Shaping a minibinder against autolytic lysozyme

This site on autolytic lysozyme mixes aromatic rings and aliphatic patches with charged groups, hydroxyls and exposed backbone. The chemical problem is to cover the greasy parts while giving partners to the polar groups that lose their water. All structures and outcomes here come from computation, not from measurement.

The target sequence is MGIITYSMKKDWNKKVSAHFSVYEFACSDKSDTVLVDSQLIEVLEQIRAHFGAPVHINSGYRTPAYNISIGGSPRSQHCKGTAADIWIKGVDPIRIALYVSSLPYFAKSGGIGYYSRAVLTSGFVHVDVRTTRSRWISKSGTKYISVANLMPTIRQGAKDAMNGASYAVTVLQRHLGVKADGIFGVNTKAKLIEYQKGHGLAADGICGPATWGSF

The starting binder, a helical protein of 91 residues, is MKNRKKELKKFLKKFEKLEKKVEKKYGGSGFDIEVIEPINYMNRNAKRLVRLPPGEFSKEDLEDFEDLKEEVKEMEKELKEEDLELEKEKQ

Modelled complex:
């Protein structure tokens, strides 16, 4: 894992991986320097492969000055070259967020932020490869709530399926340490109840906002 | 590819007008990340296409250009719909 420095003058159309080029990560202030973390590129390629469609990057690297000018957090991972704000045409951003949440790297680390649809955008997901774990929903670009509300409420009978359902059952199963087959059955329910009892939650076998927020 | 590059330049002028309109309406509003950064994505992609030599447009580059044109049309439509909604709220 490492940060690579590129130059827009020299490298603008250089491939950093099979599906991504340097210019896609460039700061909007037209700075020549672009920072891109190799772990971030690996995550983006996994997302690209899973959804089978181009991943569009609204924002990659931001200089500290530009980041401040648009109201970004002073500690933004974009300023380190470790973050990308992404979307995929025709794919609901919550599905991207849930898929990223299911990746092993993101079980205990990484940032995932959900930014809902606005007038001029279909919404997007912030993904970063920080070593701590952070999840949030944006109220605006500069204001957000740290939450586990990115995940739907699920219970016995839920399936991760082709009907547009999420990967939420798999994500829960990984957090519980059970077989992550994407089927919320009796074993998943039993382990969830055990977890809830051990963490001061209502031990009802229902993974809702309180349970998601406890992981 | 001569006609393609001329078409790209016409598109960029149209896109620049749209960009200025959006920045005037939303710049500094606290929604810059949600609204302005997606426009910057379009800008970077459009500029990439202009920098390519005329004979180097792949099938994927042509698809990218068609997608950009569609995104601009969708953005124009959404701005028009919001302007109509604002007029209704004044009444």

Each round mutates the reference, the best design so far, and is compared with it.

Does R44F/R51H damage the interface? In the starting binder, Arg44 lies against target Tyr23 and hydrogen-bonds to Ser28 and the backbone of Ile57 and Asn58, while Arg51 rests on target Trp12. Yes, predicted binding suffers greatly, and no reliable pose emerges. Phenylalanine cannot make those hydrogen bonds, a plausible cause, though R51H may contribute.

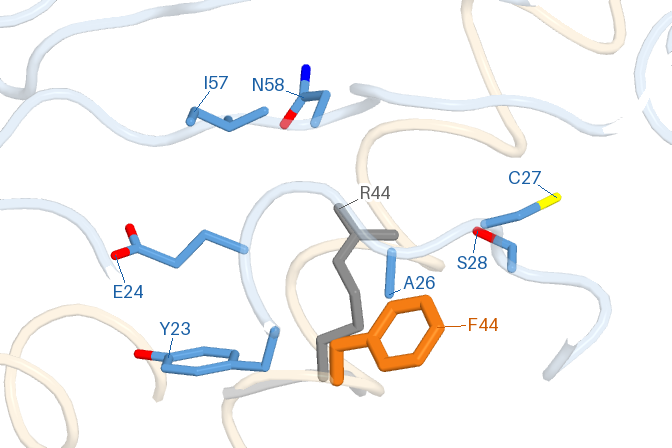
R44F near target Tyr23, Ser28, Ile57 and Asn58, with the old side chain gray, the new one orange and target residues blue. Only one of the repeated predictions is pictured each time, with dashes for its possible hydrogen bonds; only those that persist from model to model count as bonds in the text.

How does predicted affinity change with E71N? Glu71, on the binder's third helix, only grazes target Trp87 and Lys89. Predicted affinity falls. Asn71 finds no steady partner, and binder Glu37 shifts from target Tyr66 toward Arg62 and Asp85. Losing a negative charge near Lys89 may matter, but the contacts give no clear explanation.

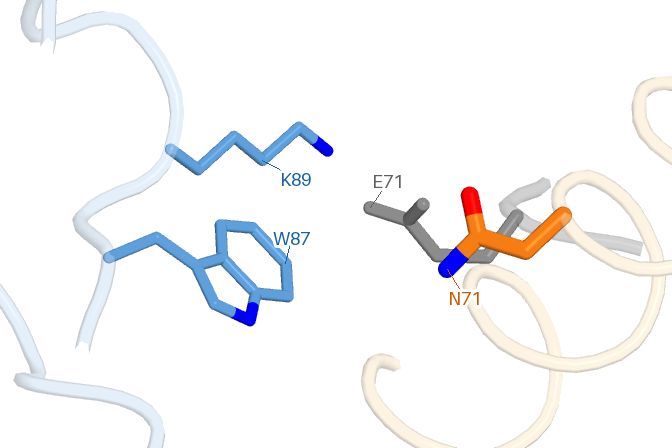
E71N near target Trp87 and Lys89.

Is binding lost with Y26R/L52F? Tyr26, on the binder's first helix, leans on target Leu120, and Leu52, in a loop, brushes target Trp12 and Asn13. Yes, predicted binding declines, and the placement becomes uncertain. Either a charge beside leucine or a bulkier loop residue could be responsible.

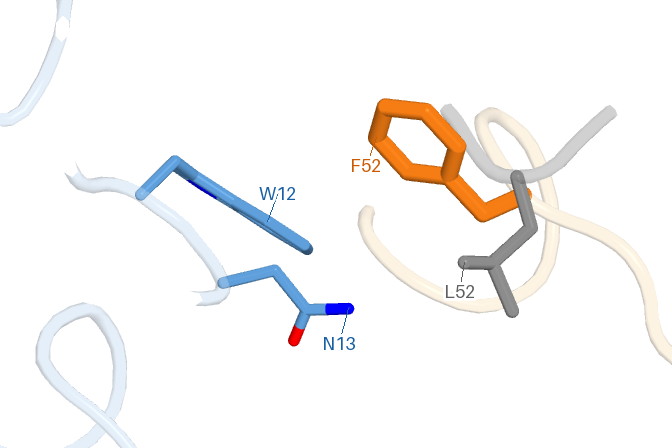
L52F near target Trp12 and Asn13.

What does E37L/R48K do to affinity? Binder Glu37 hydrogen-bonds to target Ser28 and Tyr66 and touches Ser59 and Ile70. Binder Arg48 lies against target Trp12 and Tyr23, hydrogen-bonding to the latter. The pair sharply lowers predicted affinity, leaving no dependable pose. Leucine has no polar tip and lysine lacks arginine's flat guanidinium group, so both may cost something.

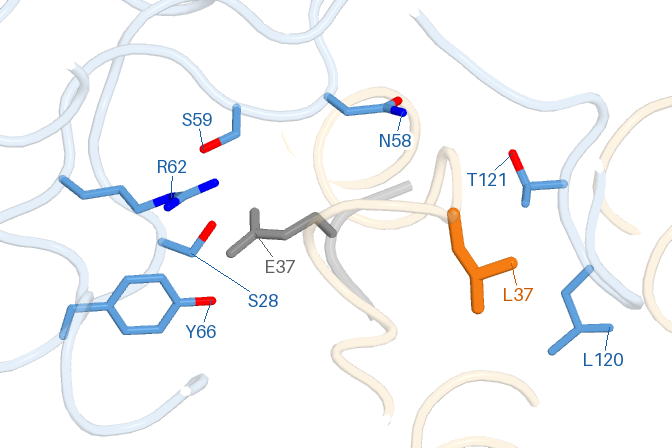
E37L, laid onto the earlier design's pose, near target Ser28, Ser59 and Tyr66.

Does F31Y/E37L harm the interface? Binder Phe31 touches target Ser140, and Glu37 has its hydrogen bonds to target Ser28 and Tyr66. Yes, predicted binding suffers. Tyr31 hardly reaches Ser140, and Leu37 sits against target Asn58 and Ser59 without hydrogen bonds. Leucine seems ill suited to these polar neighbors, though its effect is not isolated.

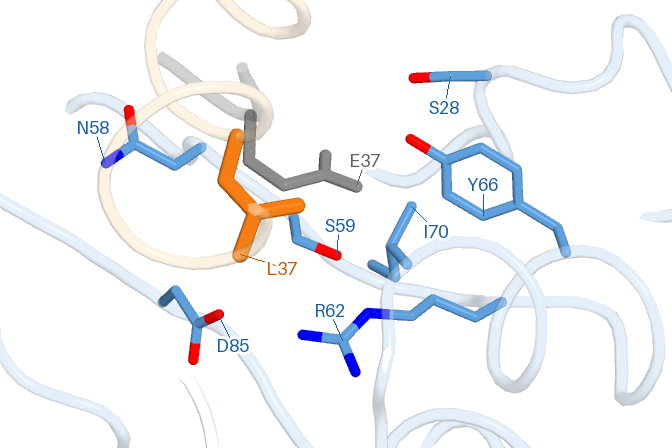
E37L near target Ser28, Asn58, Ser59 and Tyr66.

What change in predicted affinity follows E37Y/M75I? Binder Glu37 again starts beside target Ser28 and Tyr66, while Met75, on the third helix, contacts target Leu120. Predicted affinity falls steeply, and the binder has no trustworthy placement. The ring may crowd the glutamate's site, or branched isoleucine may fit worse than flexible methionine.

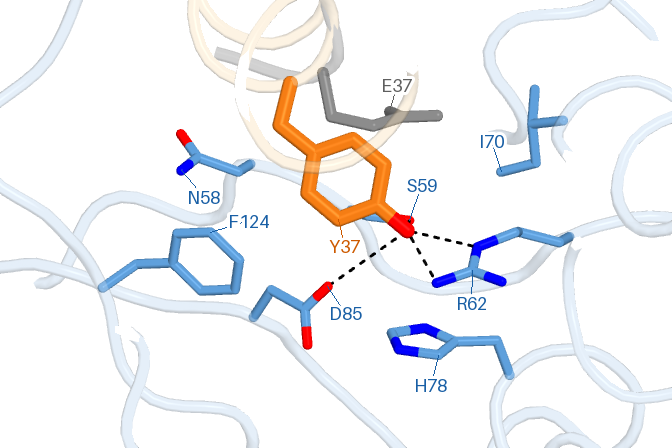
E37Y near target Asn58, Ser59, Arg62 and Asp85.

Does D32Y/E78D cost binding? Binder Asp32 touches target Ile70, and binder Glu78 forms a salt bridge with target Arg117 and lies against Leu120. No, a large gain is predicted, and this design becomes the reference. Tyr32 rests on Ile70, while Asp78 gives up the salt bridge and only skims Leu120. Binder Glu37 now pairs with target Arg62, close to Asp85, and the first helix leaves Leu120. A ring probably suits Ile70 better than a carboxylate does, but neither mutation can be credited alone.

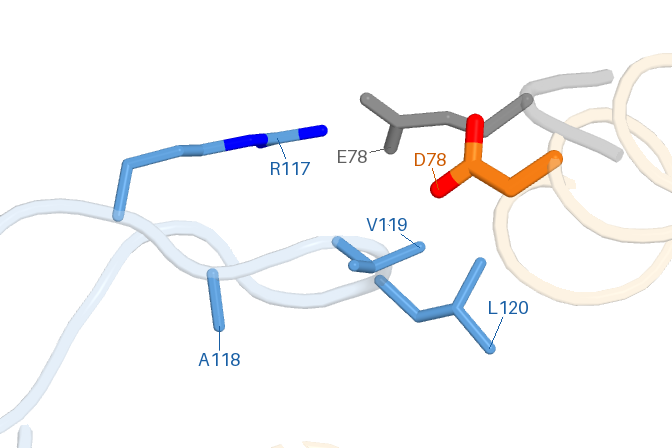
E78D near target Arg117 and Leu120.

How does N40K/E70R affect affinity? Binder Asn40 hydrogen-bonds to target Ser28 and Tyr66, and binder Glu70 pairs with target Lys89. Predicted affinity drops greatly, with no convincing pose. Lysine may be too long to bridge the two hydroxyls, and Arg70 would put like charges together.

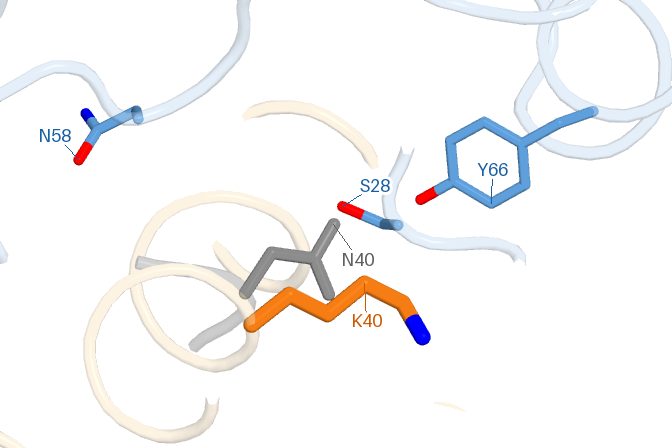
N40K near target Ser28, Asn58 and Tyr66.

Is the interface damaged by R44I/D78L? Binder Arg44 bonds to target Ser28 and the backbone of Ile57 and Asn58, while Asp78 lightly touches target Leu120. Yes, predicted binding suffers severely, and the pose is unresolved. Like phenylalanine, isoleucine cannot replace the arginine's hydrogen bonds, although a second mutation again clouds the cause.

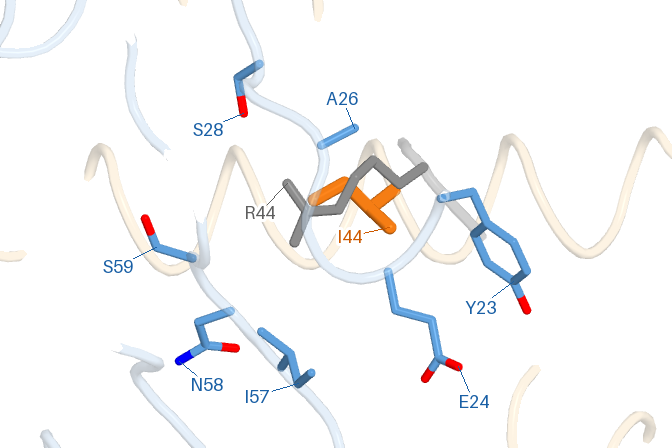
R44I near target Ser28, Ile57 and Asn58.

How does predicted affinity respond to R51L? Binder Arg51, at the end of the second helix, rests on target Trp12. Predicted affinity holds about steady, and the reference keeps arginine. Leu51 also lies on the tryptophan, suggesting that covering the ring matters more here than charge.

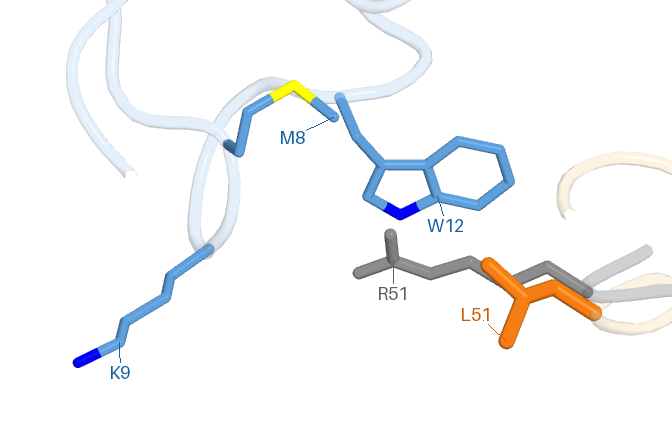
R51L near target Met8, Lys9 and Trp12.

Is binding lost with I36Y/D78Y? Binder Ile36 just reaches target Tyr66 and Ile70, and binder Asp78 grazes target Leu120. Yes, predicted binding declines sharply, and no pose can be trusted. A light contact need not mean spare room, and either ring may crowd the interface.

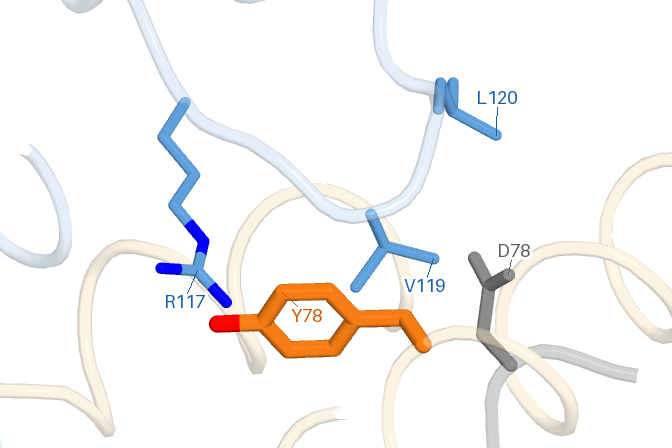
D78Y near target Arg117, Val119 and Leu120.

What does N40H/L79H do to affinity? Binder Asn40 bridges target Ser28 and Tyr66, while Leu79 has no steady target contact in the reference. The pair lowers predicted affinity greatly. His40 keeps both hydrogen bonds and His79 stays clear of the target, so the contacts do not explain the loss. Replacing leucine might disturb the binder's own packing.

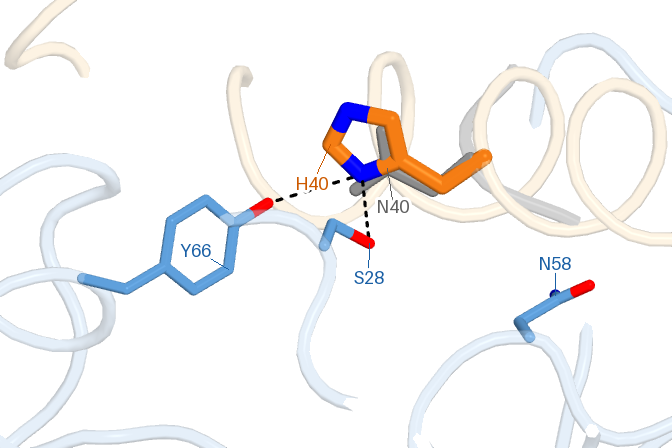
N40H near target Ser28, Asn58 and Tyr66.

Does E37M damage the interface? In the reference, binder Glu37 forms a salt bridge with target Arg62, hydrogen-bonds to Ser59, and touches Asn58 and the like-charged Asp85. Yes, predicted binding suffers badly, with no settled pose. This single mutation suggests that the carboxylate is valuable despite Asp85, consistent with the leucine and tyrosine variants.

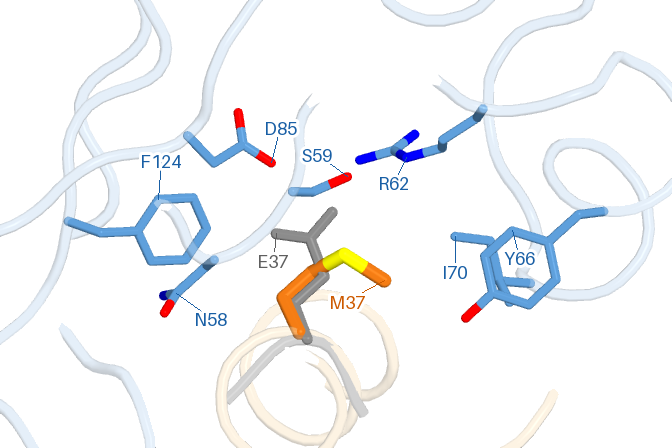
E37M near target Ser59, Arg62 and Asp85.

What happens to predicted affinity with F31I/N40S? Binder Phe31 now brushes target Val119, and Asn40 bonds to target Ser28 and Tyr66. Predicted affinity falls. Ile31 settles against target Ser140 and Gly141, while Ser40 keeps only the bond to Ser28. Serine may be too short to reach Tyr66, but the two effects cannot be separated.

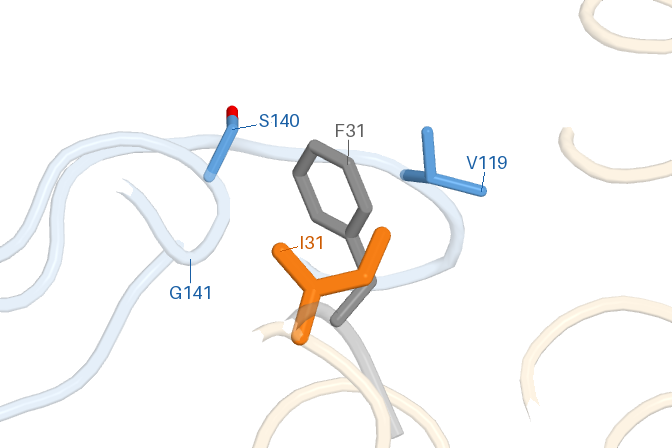
F31I near target Val119, Ser140 and Gly141.

Does D67I cost binding? Asp67, on the binder's third helix, is in faint contact with target Lys89. No, predicted binding is preserved, and the reference is unchanged. Ile67 only skims target His56 and Trp87, so the position is probably too peripheral to matter much.

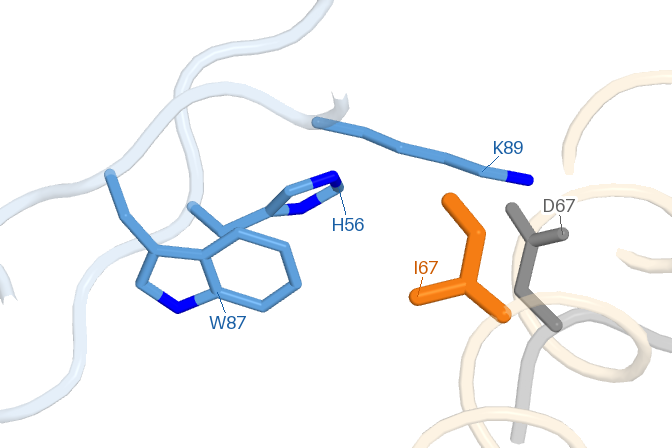
D67I near target His56, Trp87 and Lys89.

What does I33N do to affinity? Binder Ile33 sits against target Ile70. The mutation greatly lowers predicted affinity. Asn33 still touches Ile70 and even adds a hydrogen bond to it, backbone to backbone. That bond apparently cannot make up for putting a polar amide in a hydrophobic contact.

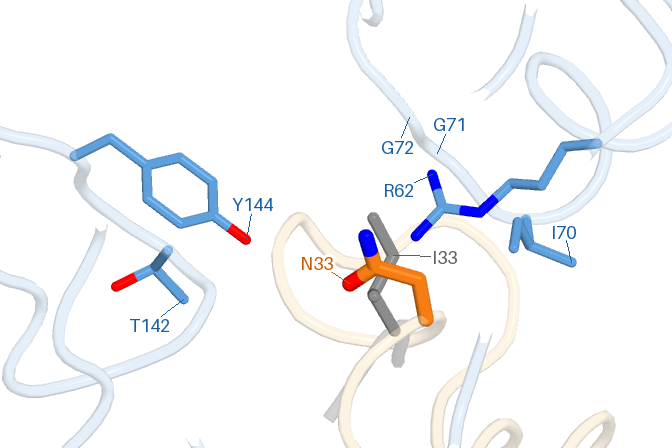
I33N near target Ile70, Gly71 and Gly72.

Does R48F harm the interface? Binder Arg48 lies against target Trp12 and Tyr23 and hydrogen-bonds to the tyrosine. Yes, predicted binding suffers heavily, and the binder cannot be placed reliably. These aromatic neighbors seem to favor a group that is flat, charged and able to donate hydrogen bonds, which neither phenylalanine nor lysine fully supplies.

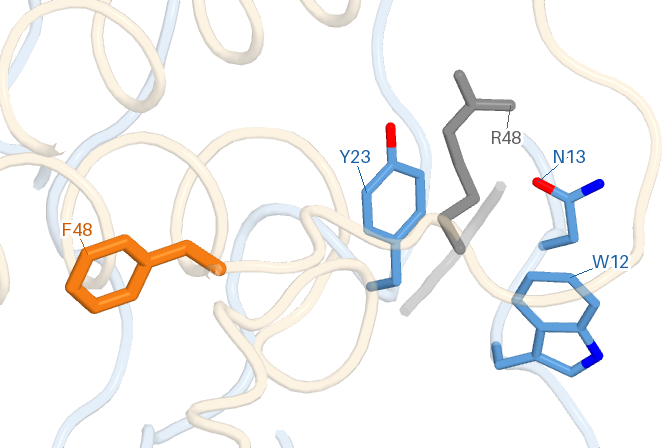
R48F, laid onto the earlier design's pose, near target Trp12, Asn13 and Tyr23.

How does predicted affinity change with E34R? Binder Glu34 touches target Tyr115, Ala118, Phe124 and Gly141, hydrogen-bonding to the glycine's backbone. Predicted affinity rises, and the mutation joins the reference. Arg34 lies along target Tyr115, Arg117 and Ala118 and bonds to the backbone of Arg117, while its own backbone bonds to that of Val119. Binder Met42 gains a contact with target Leu120. The long hydrogen-bond donor probably helps seat this target loop against the helix.

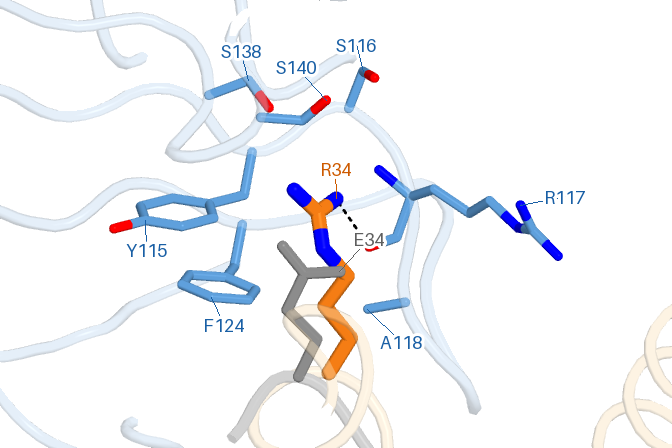
E34R near target Tyr115, Arg117 and Ala118.

The best design carries D32Y/E34R/E78D. It is predicted to bind far better than the start, with a confidently modelled interface.

Its sequence is MKNRKKELKKFLKKFEKLEKKVEKKYGGSGFYIRVIEPINYMNRNAKRLVRLPPGEFSKEDLEDFEDLKEEVKEMEKDLKEEDLELEKEKQ

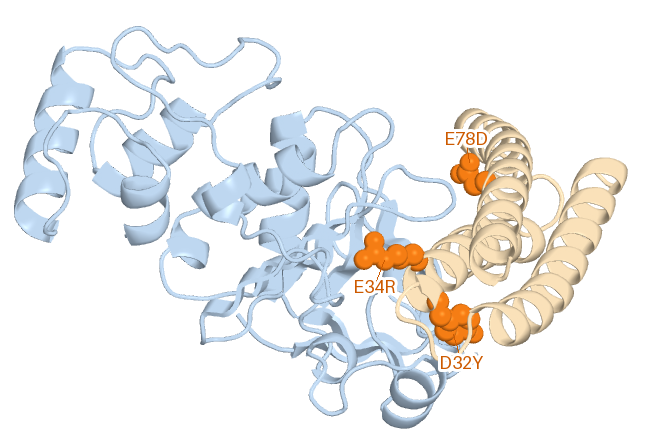
The final complex, with the target pale blue, the binder pale orange and side chains that differ from the start as orange spheres.

The predictions favor an interface carried by the binder's second helix. Single mutations support Arg34 along the target's Tyr115 to Val119 loop, Glu37 facing target Arg62, and Arg48 against target Trp12 and Tyr23. They also favor isoleucine over asparagine at binder position 33, although it makes no steady contact in the final model. Paired mutations argue less directly for Asn40 between target Ser28 and Tyr66, Arg44 bonding to target backbone, and Tyr32 on target Ile70 together with Asp78. Binder Tyr41, never varied, meets target His56 and Trp87, and binder Val35, Pro38, Met42, Met75 and Leu79 cover target Val119 and Leu120.

Binder positions 51 and 67 tolerate the aliphatic side chains tried. Elsewhere the predictions discourage trading hydrogen-bonding groups at 37, 44 and 48 for hydrophobic ones and, more tentatively, adding bulk at 36 or 78 or a positive charge facing target Lys89.